Side-chain changes in a minibinder against a Bacteroidota toxin

The target was a toxin from Bacteroidota, possibly a single domain of a larger protein. Its site was a mostly helical surface edged by a strand, and the binder was a 75-residue miniprotein. All structures and binding effects described here were computed, not measured.

Target sequence: MVSYKFTKEAILDLSEIWNYTIETWSEKQADKYYGLIINECNLLAKSPELGRSYFEVYPGLFGQKIAKHIIFYRRLDHSTIEIARILHEIRDLNNELNPTKQ

Starting binder: MKERFKLLKFLKELEKELKKRGGDSKEAKEILEYLIKELEKNPKKVKMSKRLFQLVYNQYFEEFIKVTKKKAKKQ

Co-folded model of the target and the binder:
Amino acid sequence: MVSYKFTKEAILDLSEIWNYTIETWSEKQADKYYGLIINECNLLAKSPELGRSYFEVYPGLFGQKIAKHIIFYRRLDHSTIEIARILHEIRDLNNELNPTKQ
Amino acid sequence: MKERFKLLKFLKELEKELKKRGGDSKEAKEILEYLIKELEKNPKKVKMSKRLFQLVYNQYFEEFIKVTKKKAKKQ
């Protein structure tokens, strides 16, 4: 059986996504988008090779686009992935991938 | 409103048990504290808090909650 785990940071990322979505659209839309993200995490746990390599950012890091976000994860072992962050592809990626260098 | 109060009560009881037991993950405590604070600040976040707790349930809290539920629910 394959599984996924969330870091504290990834849980906070999900909360922020929900908060933004409810402020901009509605709670119904926030719940729907949450489900979309969780479904993608479940798929990645079953097929972790689907993501692209982000090894230049962090050793062993993978990323998978879903809608406007990228799910960043790494493999913990043969049956478990760790969801490290869930970042907006435009807004958050500029800050998180290059935090110290320009 | 009534669901918010029930969820808050449950999360606060869980927080007490985690602090009393000691040795649980720092992340579990921090996630729980975050969820409690968000729910106290904003009653509209009941669904979000419930979803996020359910998401981490197996990872951080499953065994602990089973013991707690036995004491509270099936007494």

The binder used its second and third helices. From the second, Glu30 and Ile31 met target Lys8, while Tyr34 lay against target Leu12 and Ser15. From the third, Lys47, Met48 and Arg51 gathered around target Trp18; Leu52, Leu55 and Val56 covered a hydrophobic patch of target Phe6, Ile11, Leu14 and Ile38; and Gln59 reached the strand. Each candidate was made from, and compared with, the best design so far, which I call the template.

Met48→Tyr + Val56→Glu was predicted to weaken binding severely. In the template, Met48 rested on target Ser15 and Trp18, and Val56 on target Ile11. The candidate could not be placed reliably, so there were no new contacts to read. A carboxylate against isoleucine is costly, and a rigid ring may not fit where methionine did, but either change could have been responsible.

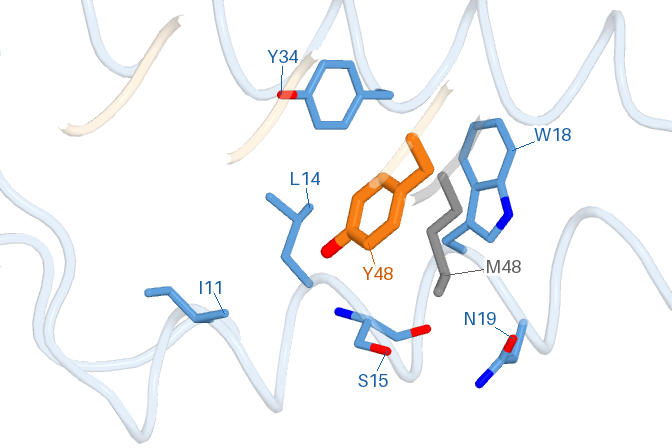
Met48→Tyr near target Ser15, Trp18 and Asn19, with the old side chain gray, the new one orange and target residues blue. The close-ups each come from a single predicted structure, whose polar contacts are dashed; the text goes by what most predictions agree on, which may be fewer bonds.

The Asn58→Gly + Tyr60→Asn variant showed greatly reduced binding in the prediction. Binder Asn58 had no lasting contact, Tyr60 only grazed target Phe6, and neither replacement engaged the target. Between them, however, Gln59 lost both its contact with target Lys5 and its hydrogen bond to the Phe6 backbone. Glycine and asparagine are poor helix formers, so this stretch may have loosened.

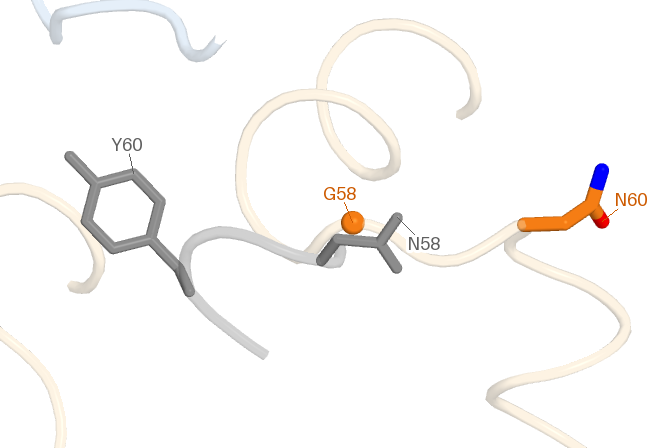
Asn58→Gly + Tyr60→Asn, with the old binder superimposed on the new pose and no target residue near enough to draw.

Lys44→Tyr + Leu55→Val was likely a setback, according to the modelling. Leu55 had spanned target Phe6, Ile11 and Ile38, whereas valine reached only Phe6, and binder Met48 also came off target Ser15. Tyr44 merely brushed target Ile22 and Glu27, much as lysine had brushed Glu27. I suspect the shorter valine underfilled the hydrophobic patch, although it was not tested alone.

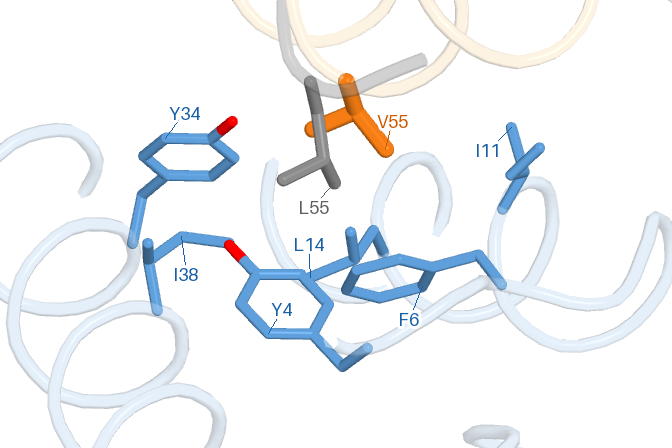
Leu55→Val among target residues including Phe6, Ile11 and Ile38.

With Glu27→Asp + Arg51→Lys, predicted binding held about steady, and the template stayed. Asp27 gained a contact with target Lys8. Lys51 still lay against target Trp18 and Tyr34 and kept the backbone hydrogen bond to the latter, but lost the salt bridge to target Asp31. Elsewhere, binder Lys47 paired with target Glu27 and binder Tyr60 bonded to the target's Phe6 backbone, so gains may have offset the loss.

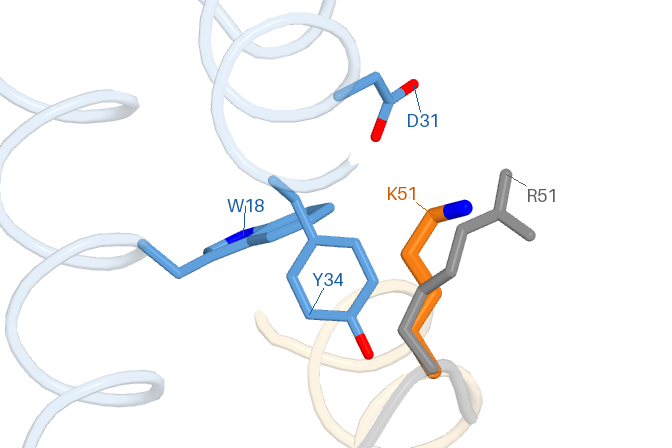
Arg51→Lys beside target Trp18, Asp31 and Tyr34.

Gln59→Ser was predicted to leave binding essentially unchanged. Serine kept both the contact with target Lys5 and the hydrogen bond to the Phe6 backbone, suggesting that a small polar group could serve here. Binder Leu55 picked up target Tyr34, while binder Met48 let go of target Ser15.

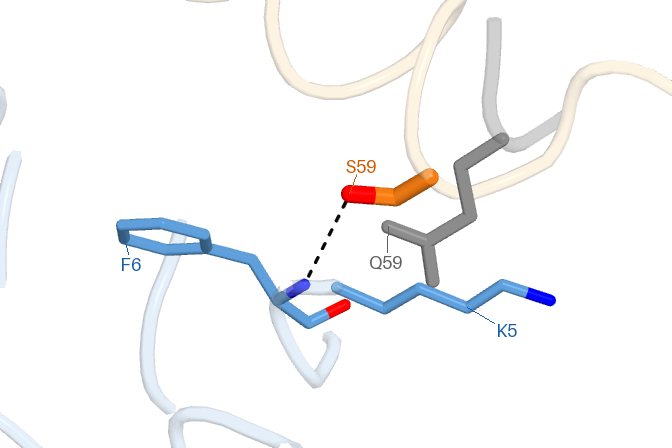
Gln59→Ser beside target Lys5 and Phe6.

The Glu27→Asp variant showed about the same computed binding as the template. Glutamate had made no persistent contact, and the shorter aspartate settled against target Lys8. The charges were complementary, but no salt bridge formed, and the added contact apparently counted for little.

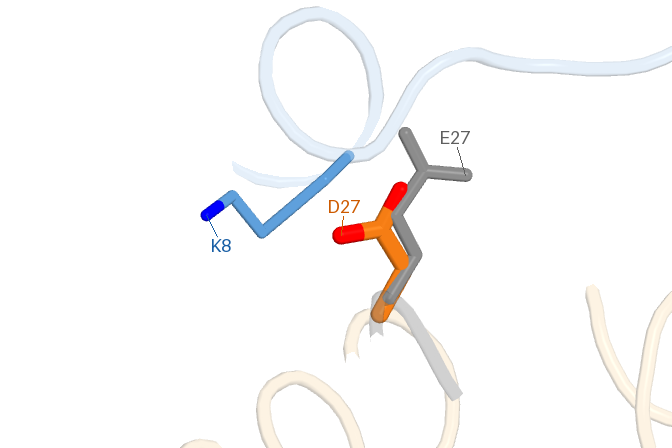
Glu27→Asp next to target Lys8.

Ile31→Asn + Glu38→Ala was predicted to be a major setback. Binder Ile31 had leaned on target Lys8, and Glu38 had just skimmed target Asn19; the candidate found no dependable binding position. Lysine has a long hydrocarbon stem that should suit isoleucine better than a polar amide. That is a plausible cause, though removing the acid at position 38 may also have mattered.

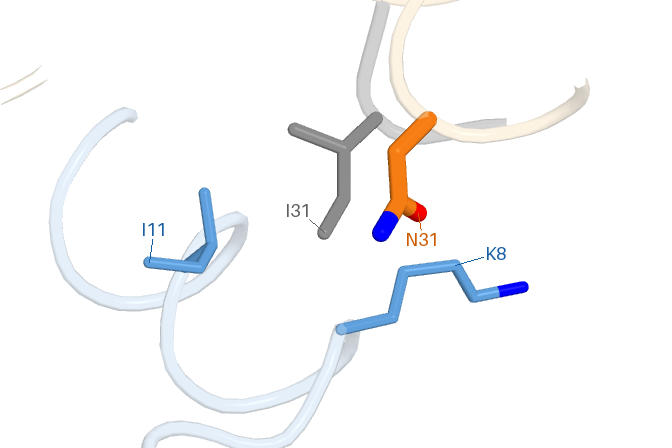
Ile31→Asn near target Lys8 and Ile11, with the variant superimposed on the earlier design's pose.

With Lys47→Arg, modelled binding hardly moved. Like lysine, arginine lay against target Trp18, Glu27 and Asp31 and formed a salt bridge with Asp31. Either long, positive side chain seemed to suit this combination of an aromatic ring and nearby acids.

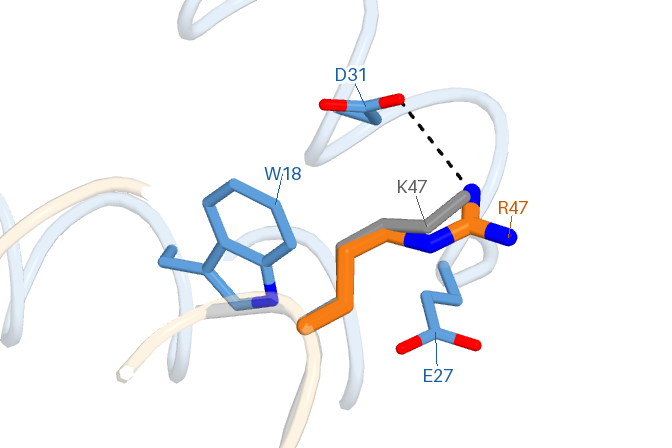
Lys47→Arg with target Trp18, Glu27 and Asp31.

Ile31→Val + Glu38→Asp was predicted to make little difference to binding. Val31 kept target Lys8 and added Ile11, while position 38 exchanged its glancing contact with target Asn19 for a hydrogen bond to Ser15. Binder Lys45 also bonded to that serine, and Gln59 added packing against target Phe6. In return, binder Glu30 lost its packing against target Lys8, as did Lys47 against target Trp18 and Asp31. These conservative changes seemed only to redistribute contacts, and the starting design remained the template.

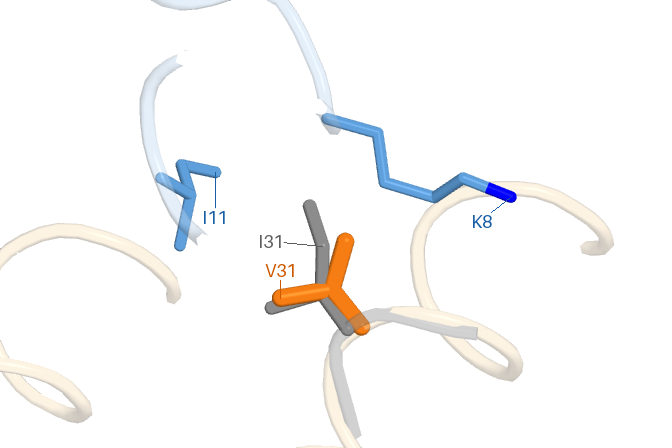
Ile31→Val beside target Lys8 and Ile11.

The Leu52→Ala + Leu55→Glu variant showed far weaker predicted binding. Leu52 had covered target Leu14 and Ser15, and Leu55 target Phe6, Ile11 and Ile38. No trustworthy complex emerged for the candidate. Shortening one leucine probably left a cavity, and charging the other would set an acid against a nonpolar surface, but their effects could not be separated.

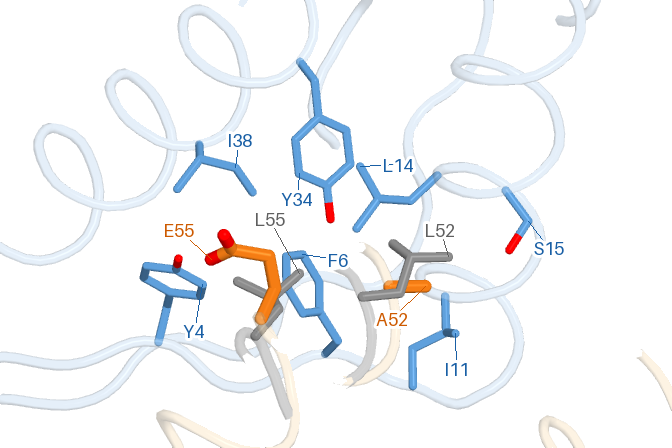
Leu52→Ala + Leu55→Glu facing target residues including Phe6, Ile11, Leu14, Ser15 and Ile38.

Glu27→Asp + Tyr34→His was a predicted improvement and became the template. Histidine preserved the tyrosine's contacts with target Leu12 and Ser15, including the hydrogen bond to the serine. Asp27 now both touched target Lys8 and formed a salt bridge with it, and binder Glu38 gained a hydrogen bond to target Asn19. Because Glu27→Asp alone had been neutral, the gain appeared to need His34, by itself or with the aspartate. Perhaps the smaller ring let the helix seat more closely.

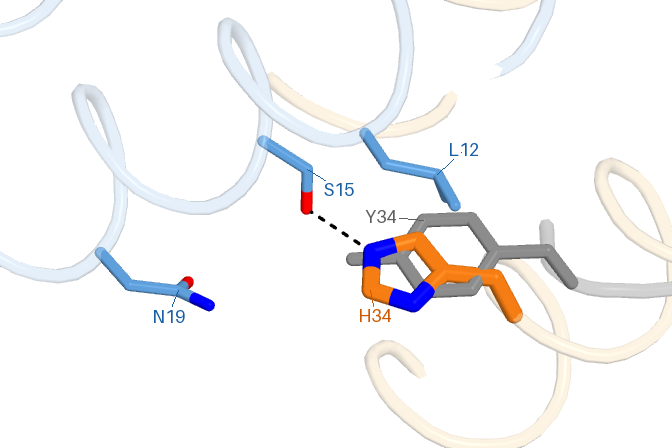
Tyr34→His with target Leu12, Ser15 and Asn19.

With Arg51→Lys on this new template, expected binding stayed roughly level, and arginine was retained. Lysine again lay against target Trp18 and Tyr34. This time it kept the salt bridge to target Asp31, while the backbone hydrogen bond to target Tyr34 disappeared at no evident cost.

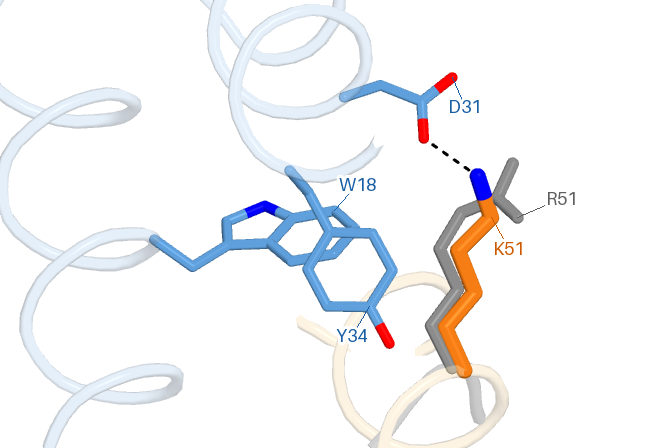
Arg51→Lys near target Trp18, Asp31 and Tyr34.

Arg51→Lys + Gln59→Ser was predicted to weaken binding. Lys51 made the same contacts as in the preceding candidate. Ser59 held the hydrogen bond to the target's Phe6 backbone but no longer reached target Lys5. Each change had been neutral alone, although serine was tested on the starting design, where it kept that contact. The short side chain may therefore be adequate only in some settings.

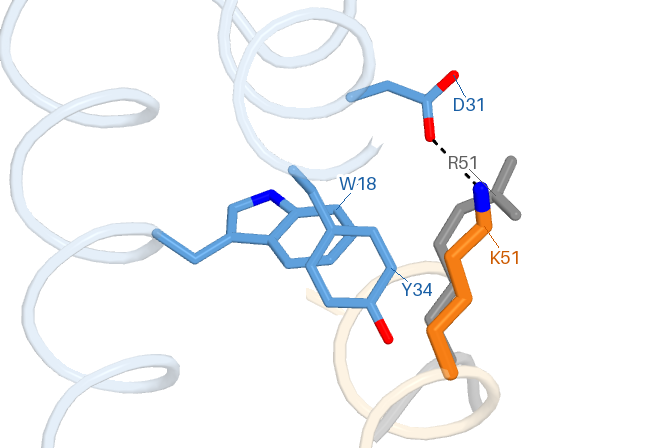
Arg51→Lys alongside target Trp18, Asp31 and Tyr34.

The Ser49→Val + Phe64→Leu variant showed improved binding in the calculation, and both changes were carried forward. Both positions lay in the binder's third helix, and neither made a sustained target contact before or after, so the contacts did not explain the gain. Better packing within the binder was a possibility, with no way to credit either change alone.

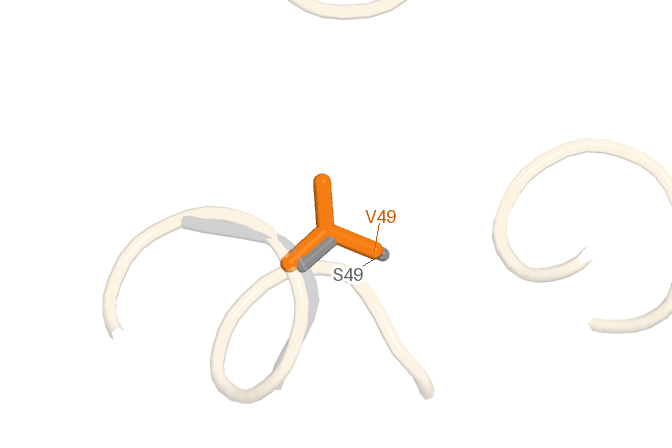
Ser49→Val, with no target residue close enough to draw.

Asn42→Ser was likely an improvement in predicted binding, and it joined the template. This binder residue sat in the loop between the two binding helices, where neither side chain held on to the target. Again the interface offered no explanation, though serine may have suited the turn better.

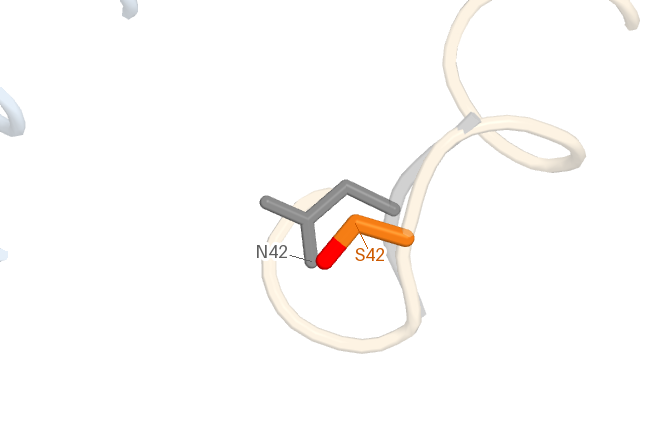
Asn42→Ser, with no target residue within drawing range.

With Arg51→Lys on the updated template, computed binding was much the same, and the change was not kept. Lysine reproduced the arginine's packing against target Trp18 and Tyr34, its salt bridge to Asp31 and the backbone hydrogen bond to that tyrosine. Length and positive charge, which both residues supply, appeared to be enough.

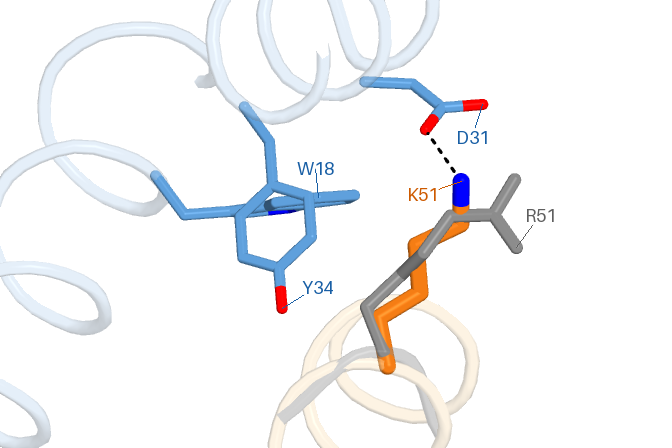
Arg51→Lys shown with target Trp18, Asp31 and Tyr34.

The best design overall carried Glu27→Asp + Tyr34→His + Asn42→Ser + Ser49→Val + Phe64→Leu, and was predicted to bind far better than the starting one.

Final binder: MKERFKLLKFLKELEKELKKRGGDSKDAKEILEHLIKELEKSPKKVKMVKRLFQLVYNQYFEELIKVTKKKAKKQ

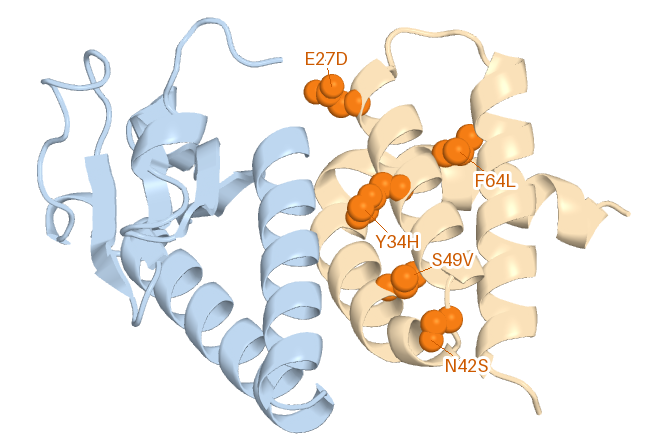
The whole final complex, with the target pale blue, the binder pale orange and side chains that differ from the start as orange spheres.

For this target, the predictions favored a hydrophobic center, with binder Leu52, Leu55 and Val56 over target Phe6, Ile11, Leu14 and Ile38, and binder Met48 against target Trp18. Beside it they favored long, positive side chains at binder positions 47 and 51, able to lie along that tryptophan and reach target Asp31; lysine and arginine served about equally. At the strand, binder position 59 supplied a hydrogen bond to the target's Phe6 backbone, with glutamine a safer choice than serine, and binder Tyr60 joined it in the final design.

On the second helix, the favored arrangement surrounded target Lys8 with acids at binder positions 27 and 30 and a branched hydrophobic residue at 31. Binder His34 bonded to target Ser15, and binder Glu38 and Lys45 to target Asn19. Positions away from the interface also deserved attention, since binder Ser42 and the Val49 and Leu64 pair brought predicted gains.

The things to avoid were inferred from paired changes and so are less certain: acids or shorter side chains in the hydrophobic center, a polar residue at binder position 31, and poor helix formers on either side of binder Gln59. Nor did the predictions support assuming that two separately neutral changes would stay neutral when combined.